The target was a DUF1937 domain-containing protein from Rhodococcus, or possibly one domain of it. The site was an exposed strand, together with the helix and loops beside it, and the binder was a minibinder of 90 residues.

Target sequence: MRKIFLACPYSHADERVVHERFLACNEVAATIVESGNVIFSQVSMSHPINLAFKTIDPSEVGKLWAPVDAHFMESMDELIILDVDGWDRSSGLTSSRP

Starting binder sequence: MRSSDLFEYAFLFGGVVITIDATDDNLIHFSIEEVDDEDGPEETAEEAADELLSFIKKNMKSEEQAEYIASTLIRFILRFRRAVLRELEQ

Computed backbone of the complex, before any changes:
């Protein structure tokens, strides 16, 4: 049984990008759950809750989530970061050796 | 871990090995394992952090992405190590 923390860059000036990130995180999280593994998907949990905040400075939202993130990270074995532009496969980093 | 399209990078940091799997175009997977390897060559924490940051910067399209990945991974490693230290004290 794998225990996975799923992270994704969240904040963006374009709210459509934020929404797309939320949906993508949900899809990855669904796959992990279907495989019988433990998941904490930070954006899946935080995005609907962020929409419920009424008076929070957007620059302070990360501070509010920091204790929650820390709690779940302490119990996890794996970290997945989503919505990266992928690794640059043309850079020549195809070996597993340092 | 699959070897054909997988990229694996491992370093020792505080008694753990971090394995990086970047075969998917839109996600990076990090796994952390405790190791009981006290006799092998060991990088200092500064050397390990510099090596990790250099690796991330080389492979990301933007400096902003590299900073996000590095900071997130460092926070994750520190939390894992903290949990291990608490177990050993009990």
């Amino acid at each position: 049984m794998r225990k996975i923390f799923l992270a994704c860059p969240y904040s963006h000036a374009d709210e459509r990008v934020v929404h797309e990130r939320f949906l993508a995180c949900n899809e990855v999280a669904a796959t992990i759950v279907e495989s019988g593994n433990v998941i904490f998907s930070q954006v899946s949990m935080s995005h609907p809750i962020n929409l419920a905040f009424k008076t929070i400075d957007p620059s302070e939202v990360g501070k509010l989530w920091a204790p929650v993130d820390a709690h779940f990270m302490e119990s996890m074995d794996e970290l997945i970061i989503l919505d990266v532009d992928g690794w640059d496969r043309s850079s020549g980093l195809t070996s597993s050796r340092p | 871990m699959r070897s054909s399209d997988l990229f694996e990078y491992a370093f020792l940091f505080g008694g753990v090995v971090i394995t990086i799997d970047a075969t998917d175009d839109n996600l990076i997977h990090f796994s952390i394992e405790e190791v009981d390897d006290e006799d092998g060559p060991e990088e200092t924490a500064e050397e390990a952090a510099d090596e990790l940051l250099s690796f991330i910067k080389k492979n990301m399209k933007s400096e902003e992405q590299a900073e996000y990945i590095a900071s997130t991974l460092i926070r994750f490693i520190l939390r894992f190590r903290r949990a291990v230290l608490r177990e050993l004290e009990q």

In the starting model, the binder's fourth strand paired with the target's backbone between D77 and D83, while its second helix lay across target residues including M73, L79 and I81. All structures and changes in binding described here were computed, not measured.

## Variant 1

We began with four substitutions: I to V at position 32, N to K at 59, Y to M at 68 and R to Y at 86. The model predicted greatly impaired binding.

Binder I32, N59 and Y68 had made hydrogen bonds to the backbone of target D77, D88 and C8, respectively, and binder R86 had formed a salt bridge with target E74. The variant could not be placed reliably, so no single culprit emerged. The starting sequence remained the working design.

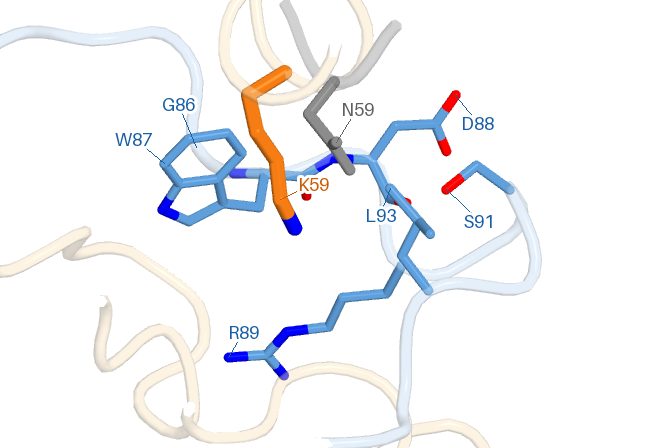
N to K at position 59, overlaid on the earlier pose near target W87, D88 and L93, with the old side chain gray, the new one orange and the target blue. In every panel, a dashed line is a polar contact in that particular model; a bond that most other predictions lack is treated as absent in the text.

## Variant 2

The next change was S to R at position 31. The predicted hold on the target was tighter.

This serine, on the binder's pairing strand, had only grazed target D77 and E78. Arginine packed against E78 and formed a salt bridge with it. That attraction apparently outweighed the cost of approaching the target's positively charged R2. This became the working design.

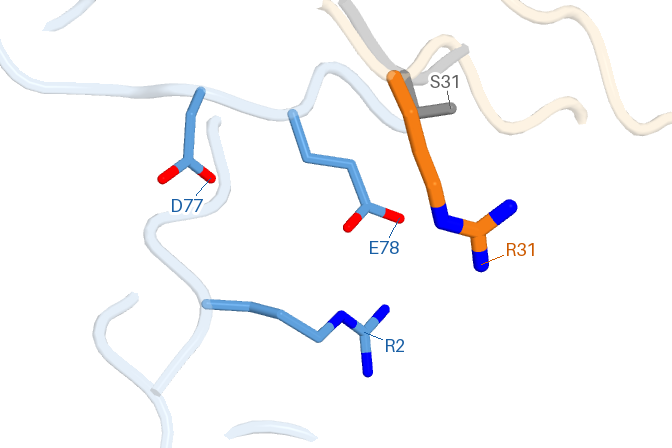
S to R at position 31, with target R2, D77 and E78.

## Variant 3

Here we examined N to H at position 59. Predicted binding was essentially unaffected.

At this position in the binder's first helix, histidine preserved the backbone hydrogen bond to target D88 and the packing on W87. Contact with target L93 disappeared, as did that between binder K61 and target D88, suggesting that neither contributed much. Asparagine stayed.

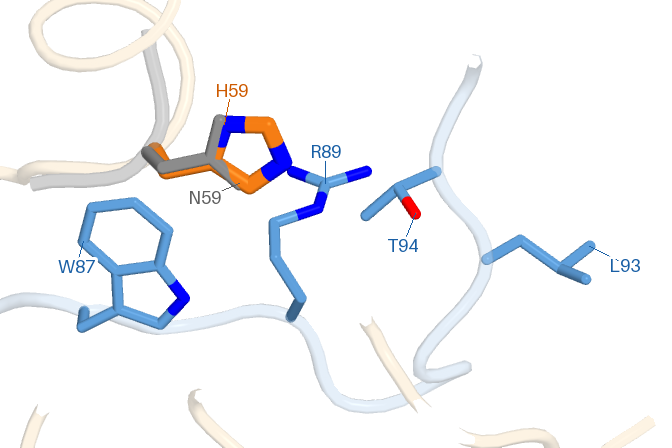
N to H at position 59, with target W87, R89 and L93.

## Variant 4

Carrying T to W at position 23, M to L at 60 and F to Y at 76, the binder was predicted to bind far less well than the working design.

Binder T23 had brushed target R89, and binder M60 had rested on target W87. Binder F76 had sat among target F5, M73, M76 and L79, a greasy setting that might suit tyrosine's hydroxyl poorly. With three substitutions and no dependable model of the complex, that remained a guess. None was kept.

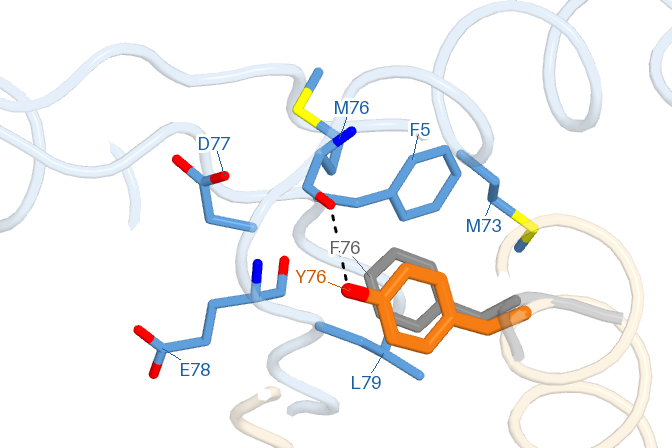
F to Y at position 76, with target F5, M73, M76 and L79.

## Variant 5

For T to S at position 23, F to L at 30, Q to N at 65 and R to A at 79, the model returned improved binding.

The binder shifted on the target. Glutamine 65, in its second helix, had hydrogen-bonded to target D85; the shorter asparagine bonded to D83 and the backbone of V84 instead. Leucine 30 kept its backbone bond and packing with target L79 but no longer reached I81, which binder L73 now touched. Alanine 79 gave up a salt bridge to target E74 while still packing there, and serine 23 made no lasting contact.

The smaller side chains may have let the surfaces settle together better, though none could be credited alone. All four entered the working design.

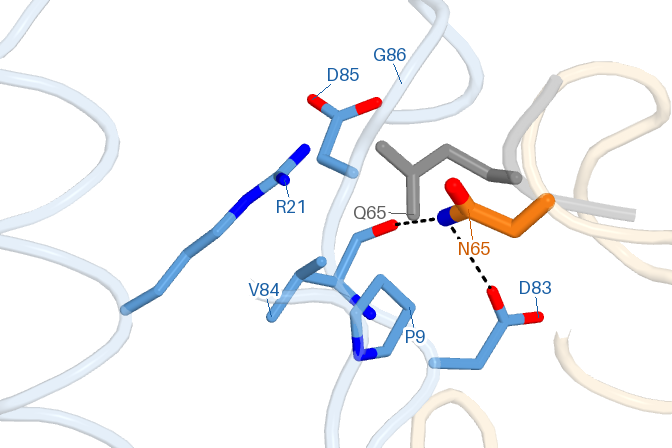
Q to N at position 65, with target P9, D83, V84 and D85.

## Variant 6

The changes were L to W at position 27, L to D at 30, E to Q at 33 and S to A at 62. The computed hold was much looser.

Binder L27 had packed on target V28, I80 and L82, and binder L30 on target L79, while the other two positions had contributed little contact. No trustworthy pose emerged. Crowding by tryptophan, or an aspartate's charge against a hydrophobic surface, could have disrupted the strand pairing. The variant was dropped.

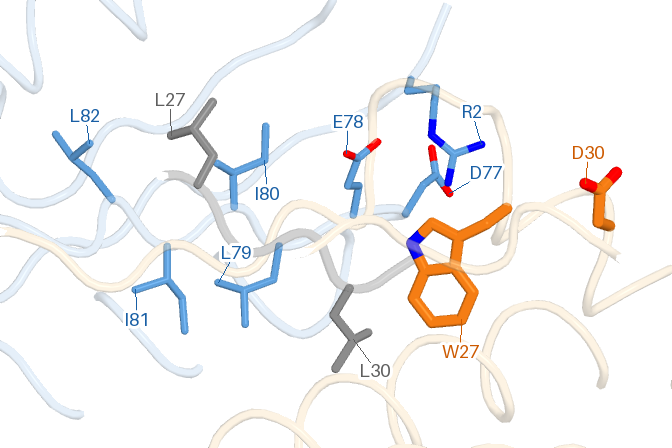
L to W at position 27 and L to D at 30, overlaid on the earlier pose beside target L79, I80 and L82.

## Variant 7

We then looked at I to V at position 28, which left predicted binding about the same.

Both residues made the same backbone hydrogen bond with target I81. Valine suits a strand as isoleucine does, and removing one methyl group cost no contact. The working design kept isoleucine.

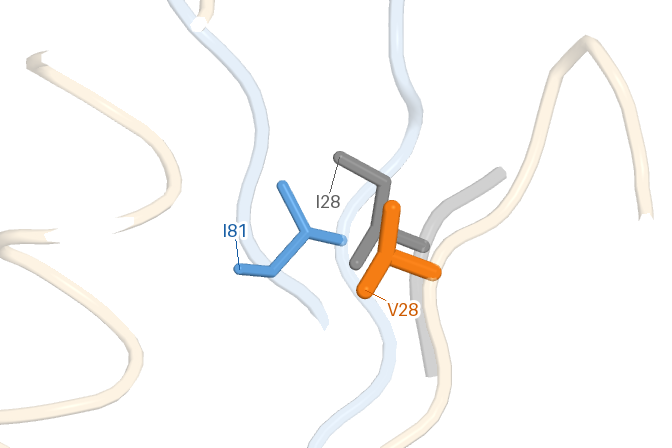
I to V at position 28, with target I81.

## Variant 8

With T to Y at position 72, F to W at 76 and A to Y at 83, the binder fell far below the working design in predicted binding.

All three enlarged the second helix's contact face. Tyrosine 72 left target L79 and I81 for F5, A7 and M73, and hydrogen-bonded to D69. Tryptophan 76 lost target M76 and E78, while tyrosine 83 packed on E74. The binder moved, gaining a salt bridge to target D69 but losing one to E74, along with the backbone bond from binder I32 to target D77. The added bulk plausibly pried the interface out of position, and it was not retained.

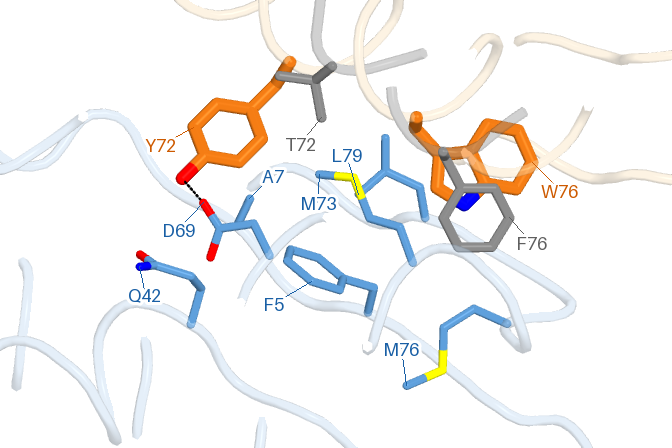
F to W at position 76 and T to Y at 72, with target F5, A7, D69, M73 and L79.

## Variant 9

The model's verdict on R to W at position 2, K to Q at 61, E to Q at 64 and F to I at 76 was sharply impaired binding.

Binder positions 2 and 64 had little or no contact either way, and glutamine 61 picked up target D88. Isoleucine 76 kept target M73 and L79 but lost M76 and E78. As the pose changed, binder T72 came off target L79 and I81, and binder R31 lost its salt bridge. Losing the flat ring at 76 was a plausible, unisolated cause. The working design stood.

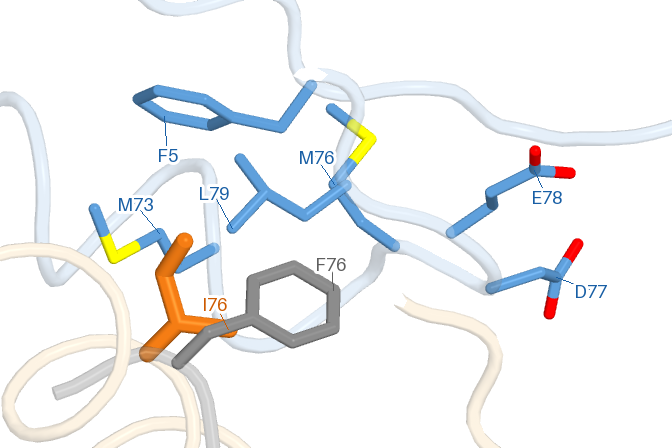
F to I at position 76, with target M73, M76, E78 and L79.

## Variant 10

The change was E to F at position 63. The predicted hold was neither tighter nor looser.

Neither side chain, near the start of the binder's second helix, made a persistent contact with the target. The ring presumably found nothing to pack against, and glutamate stayed.

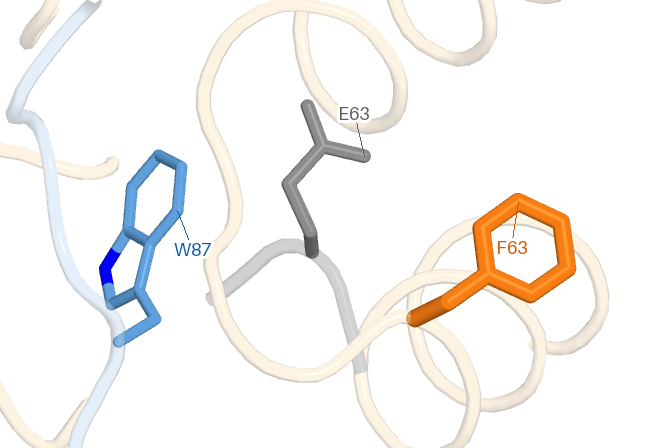
E to F at position 63, with target W87.

## Variant 11

Here we examined L to M at position 30, R to S at 31, E to N at 63 and Y to H at 68. Together they diminished predicted binding.

Methionine 30 preserved leucine's contacts with target L79, but serine 31 surrendered the salt bridge to E78. Histidine 68 kept only target P9, losing tyrosine's packing and hydrogen bond at C8. The binder shifted, and its strand lost contacts with target D77 and I80. New hydrogen bonds, including one from asparagine 63 to target D83, evidently did not compensate. Variant 2 made the loss of arginine a likely contributor. Nothing was carried forward.

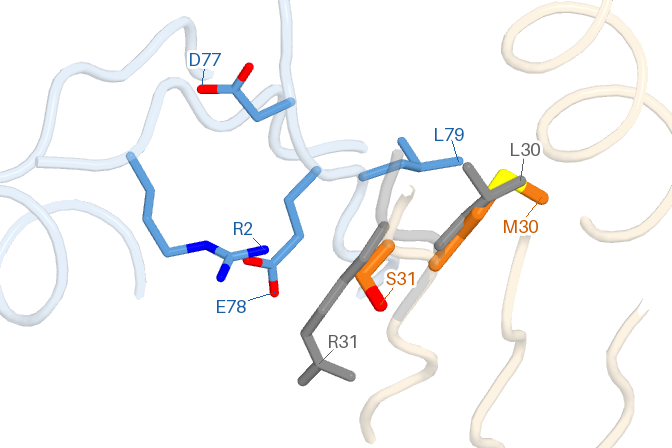
L to M at position 30 and R to S at 31, with target R2, D77, E78 and L79.

## Variant 12

Carrying K to G at position 61, the binder matched the working design in predicted binding.

This loop lysine had only skimmed target D83 and R89, and glycine still skimmed D83. The side chain seemed to add little in this pose, and the working design was unchanged.

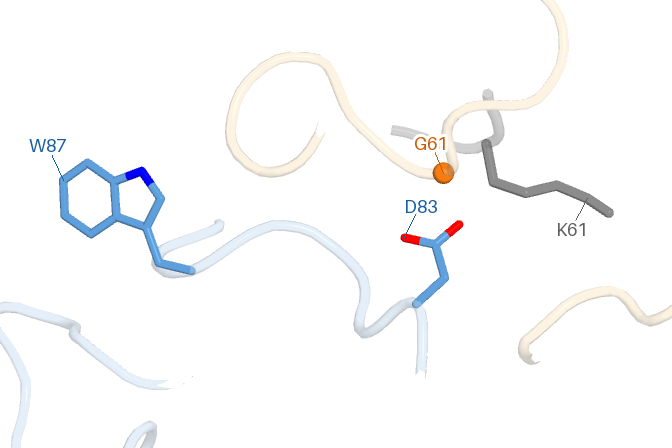
K to G at position 61, with target D83 and W87.

## Variant 13

For I to T at position 28, E to D at 63 and N to Y at 65, the model gave impaired binding.

Threonine 28 kept the backbone bond to target I81, and aspartate 63 remained out of contact. Tyrosine 65 still engaged target P9 and D83 but lost asparagine's hydrogen bond to the V84 backbone. That loss, or threonine's weaker hydrophobicity, may have mattered, but with contacts also gained elsewhere the explanation was incomplete. The variant was set aside.

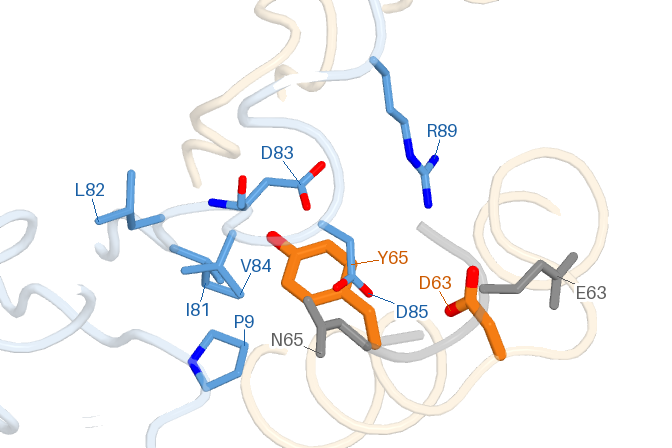
N to Y at position 65 and E to D at 63, with target P9, D83, V84 and D85.

## Variant 14

The changes were R to Y at position 2, L to G at 30, R to G at 31 and R to M at 82. The modelled hold was far looser.

Binder position 2 still made no steady contact. Glycine 30 kept its backbone bond but lost the packing on target L79, while glycine 31 and methionine 82 gave up salt bridges to target E78 and E74. Binder I32 also lost its backbone bond to target D77, consistent with two flexible glycines fraying the strand. None was adopted.

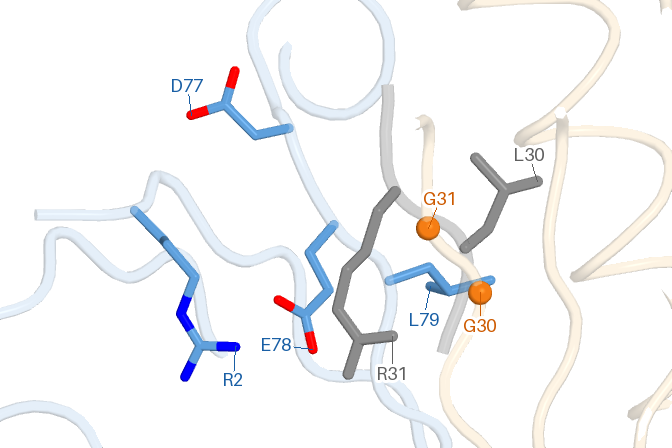
L to G at position 30 and R to G at 31, with target D77, E78 and L79.

## Variant 15

We next examined H to R at position 29, Y to F at 68 and I to A at 69. Predicted binding was enhanced.

Arginine 29 replaced histidine's hydrogen bond to target E78 with a salt bridge and still packed on I80, though it lay near the target's R2. Binder R31 lost its own bridge, so the pairing with E78 changed hands. Phenylalanine 68 gave up the hydrogen bond to target C8 but extended its packing from C8 and P9 to A7 and I81. Alanine 69 still touched target I81, perhaps leaving the ring more room.

Elsewhere, binder M60 and K61 engaged target D83, while binder L30 lost its packing on target L79. The gain could not be divided among the three substitutions, and all joined the working design.

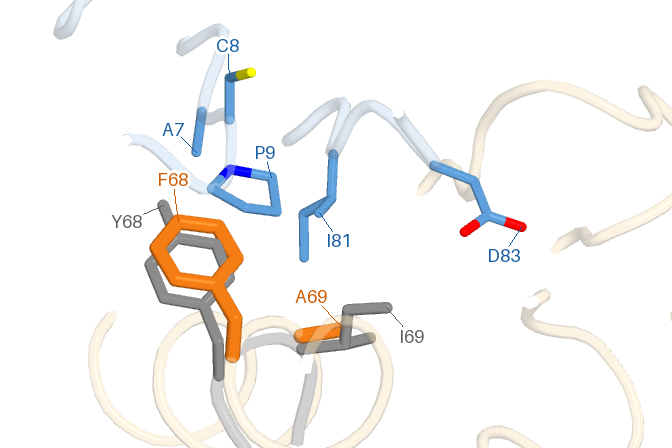
Y to F at position 68 and I to A at 69, with target A7, C8, P9 and I81.

## Variant 16

With T to Q at position 72, the binder was level with the working design in predicted binding.

Threonine had packed on target L79 and I81. The longer glutamine kept I81 and exchanged L79 for A7, apparently an even trade. Threonine was retained.

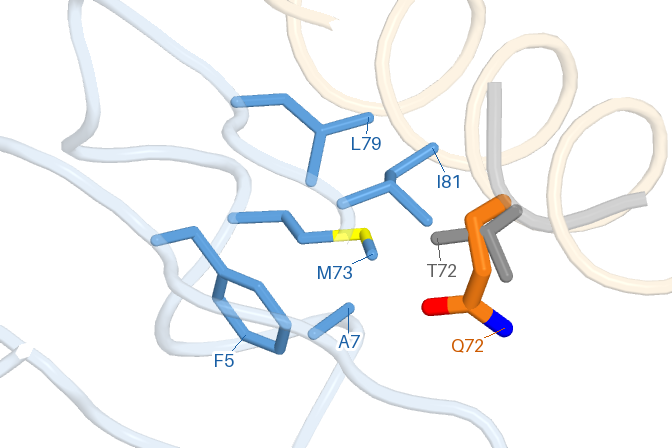
T to Q at position 72, with target A7, L79 and I81.

## Variant 17

For I to L at position 28, the model reported essentially unaltered binding.

Leucine kept the backbone bond to target I81 and added packing there, and binder L30 regained target L79. These extra contacts brought no clear benefit. As with valine, the position seemed tolerant of aliphatic side chains, and isoleucine stayed.

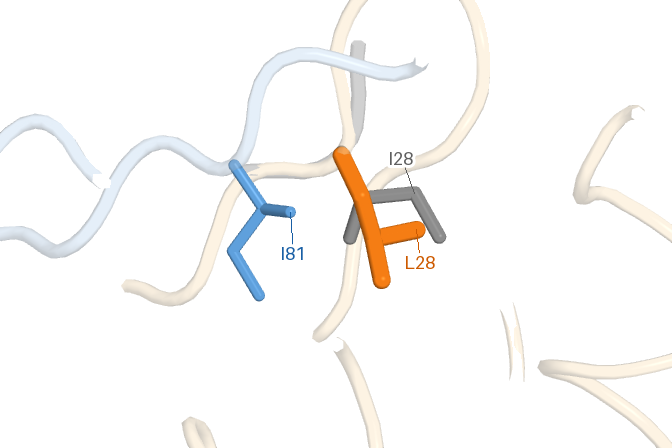
I to L at position 28, with target I81.

## What the predictions favored

The best design overall was variant 15, which also carried the substitutions of variants 2 and 5. It had a confidently modelled interface and was predicted to bind far better than the starting binder.

Final binder sequence: MRSSDLFEYAFLFGGVVITIDASDDNLIRLRIEEVDDEDGPEETAEEAADELLSFIKKNMKSEENAEFAASTLIRFILAFRRAVLRELEQ

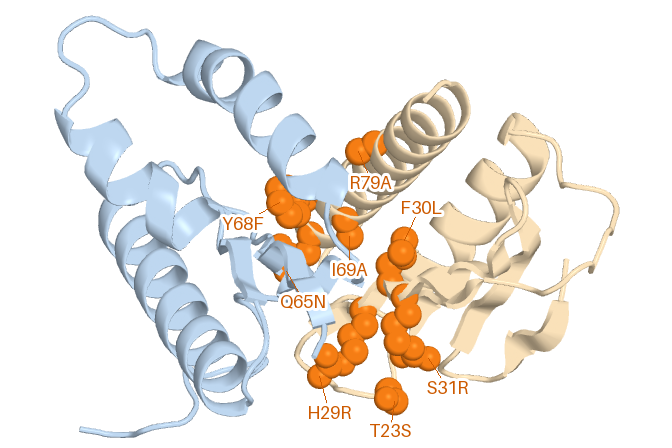
The final complex, with the target pale blue, the binder pale orange and side chains that differ from the start shown as orange spheres.

The predictions favored a binder strand paired with the target's exposed edge, with positions 26, 28 and 30 bonding to the backbone of target D83, I81 and L79. Along it they favored leucine at 27 against target I80 and L82, aliphatic residues at 28 and 30, and arginine at 29 and 31 beside target E78.

On the second helix, they favored phenylalanine at 68 over target A7, C8, P9 and I81, and at 76 over target M73, M76 and L79. Around those rings sat modest side chains: alanine at 69 and 79, threonine or glutamine at 72, and leucine at 73. Asparagine 65 supplied hydrogen bonds to target D83 and V84, and arginines at 75, 82 and 86 met the target's acidic D69 and E74.

The things to avoid were less certain, since each came alongside other substitutions: glycines in the pairing strand, a negative charge at 30, extra aromatic bulk on the contact faces, and replacing the phenylalanine at 76.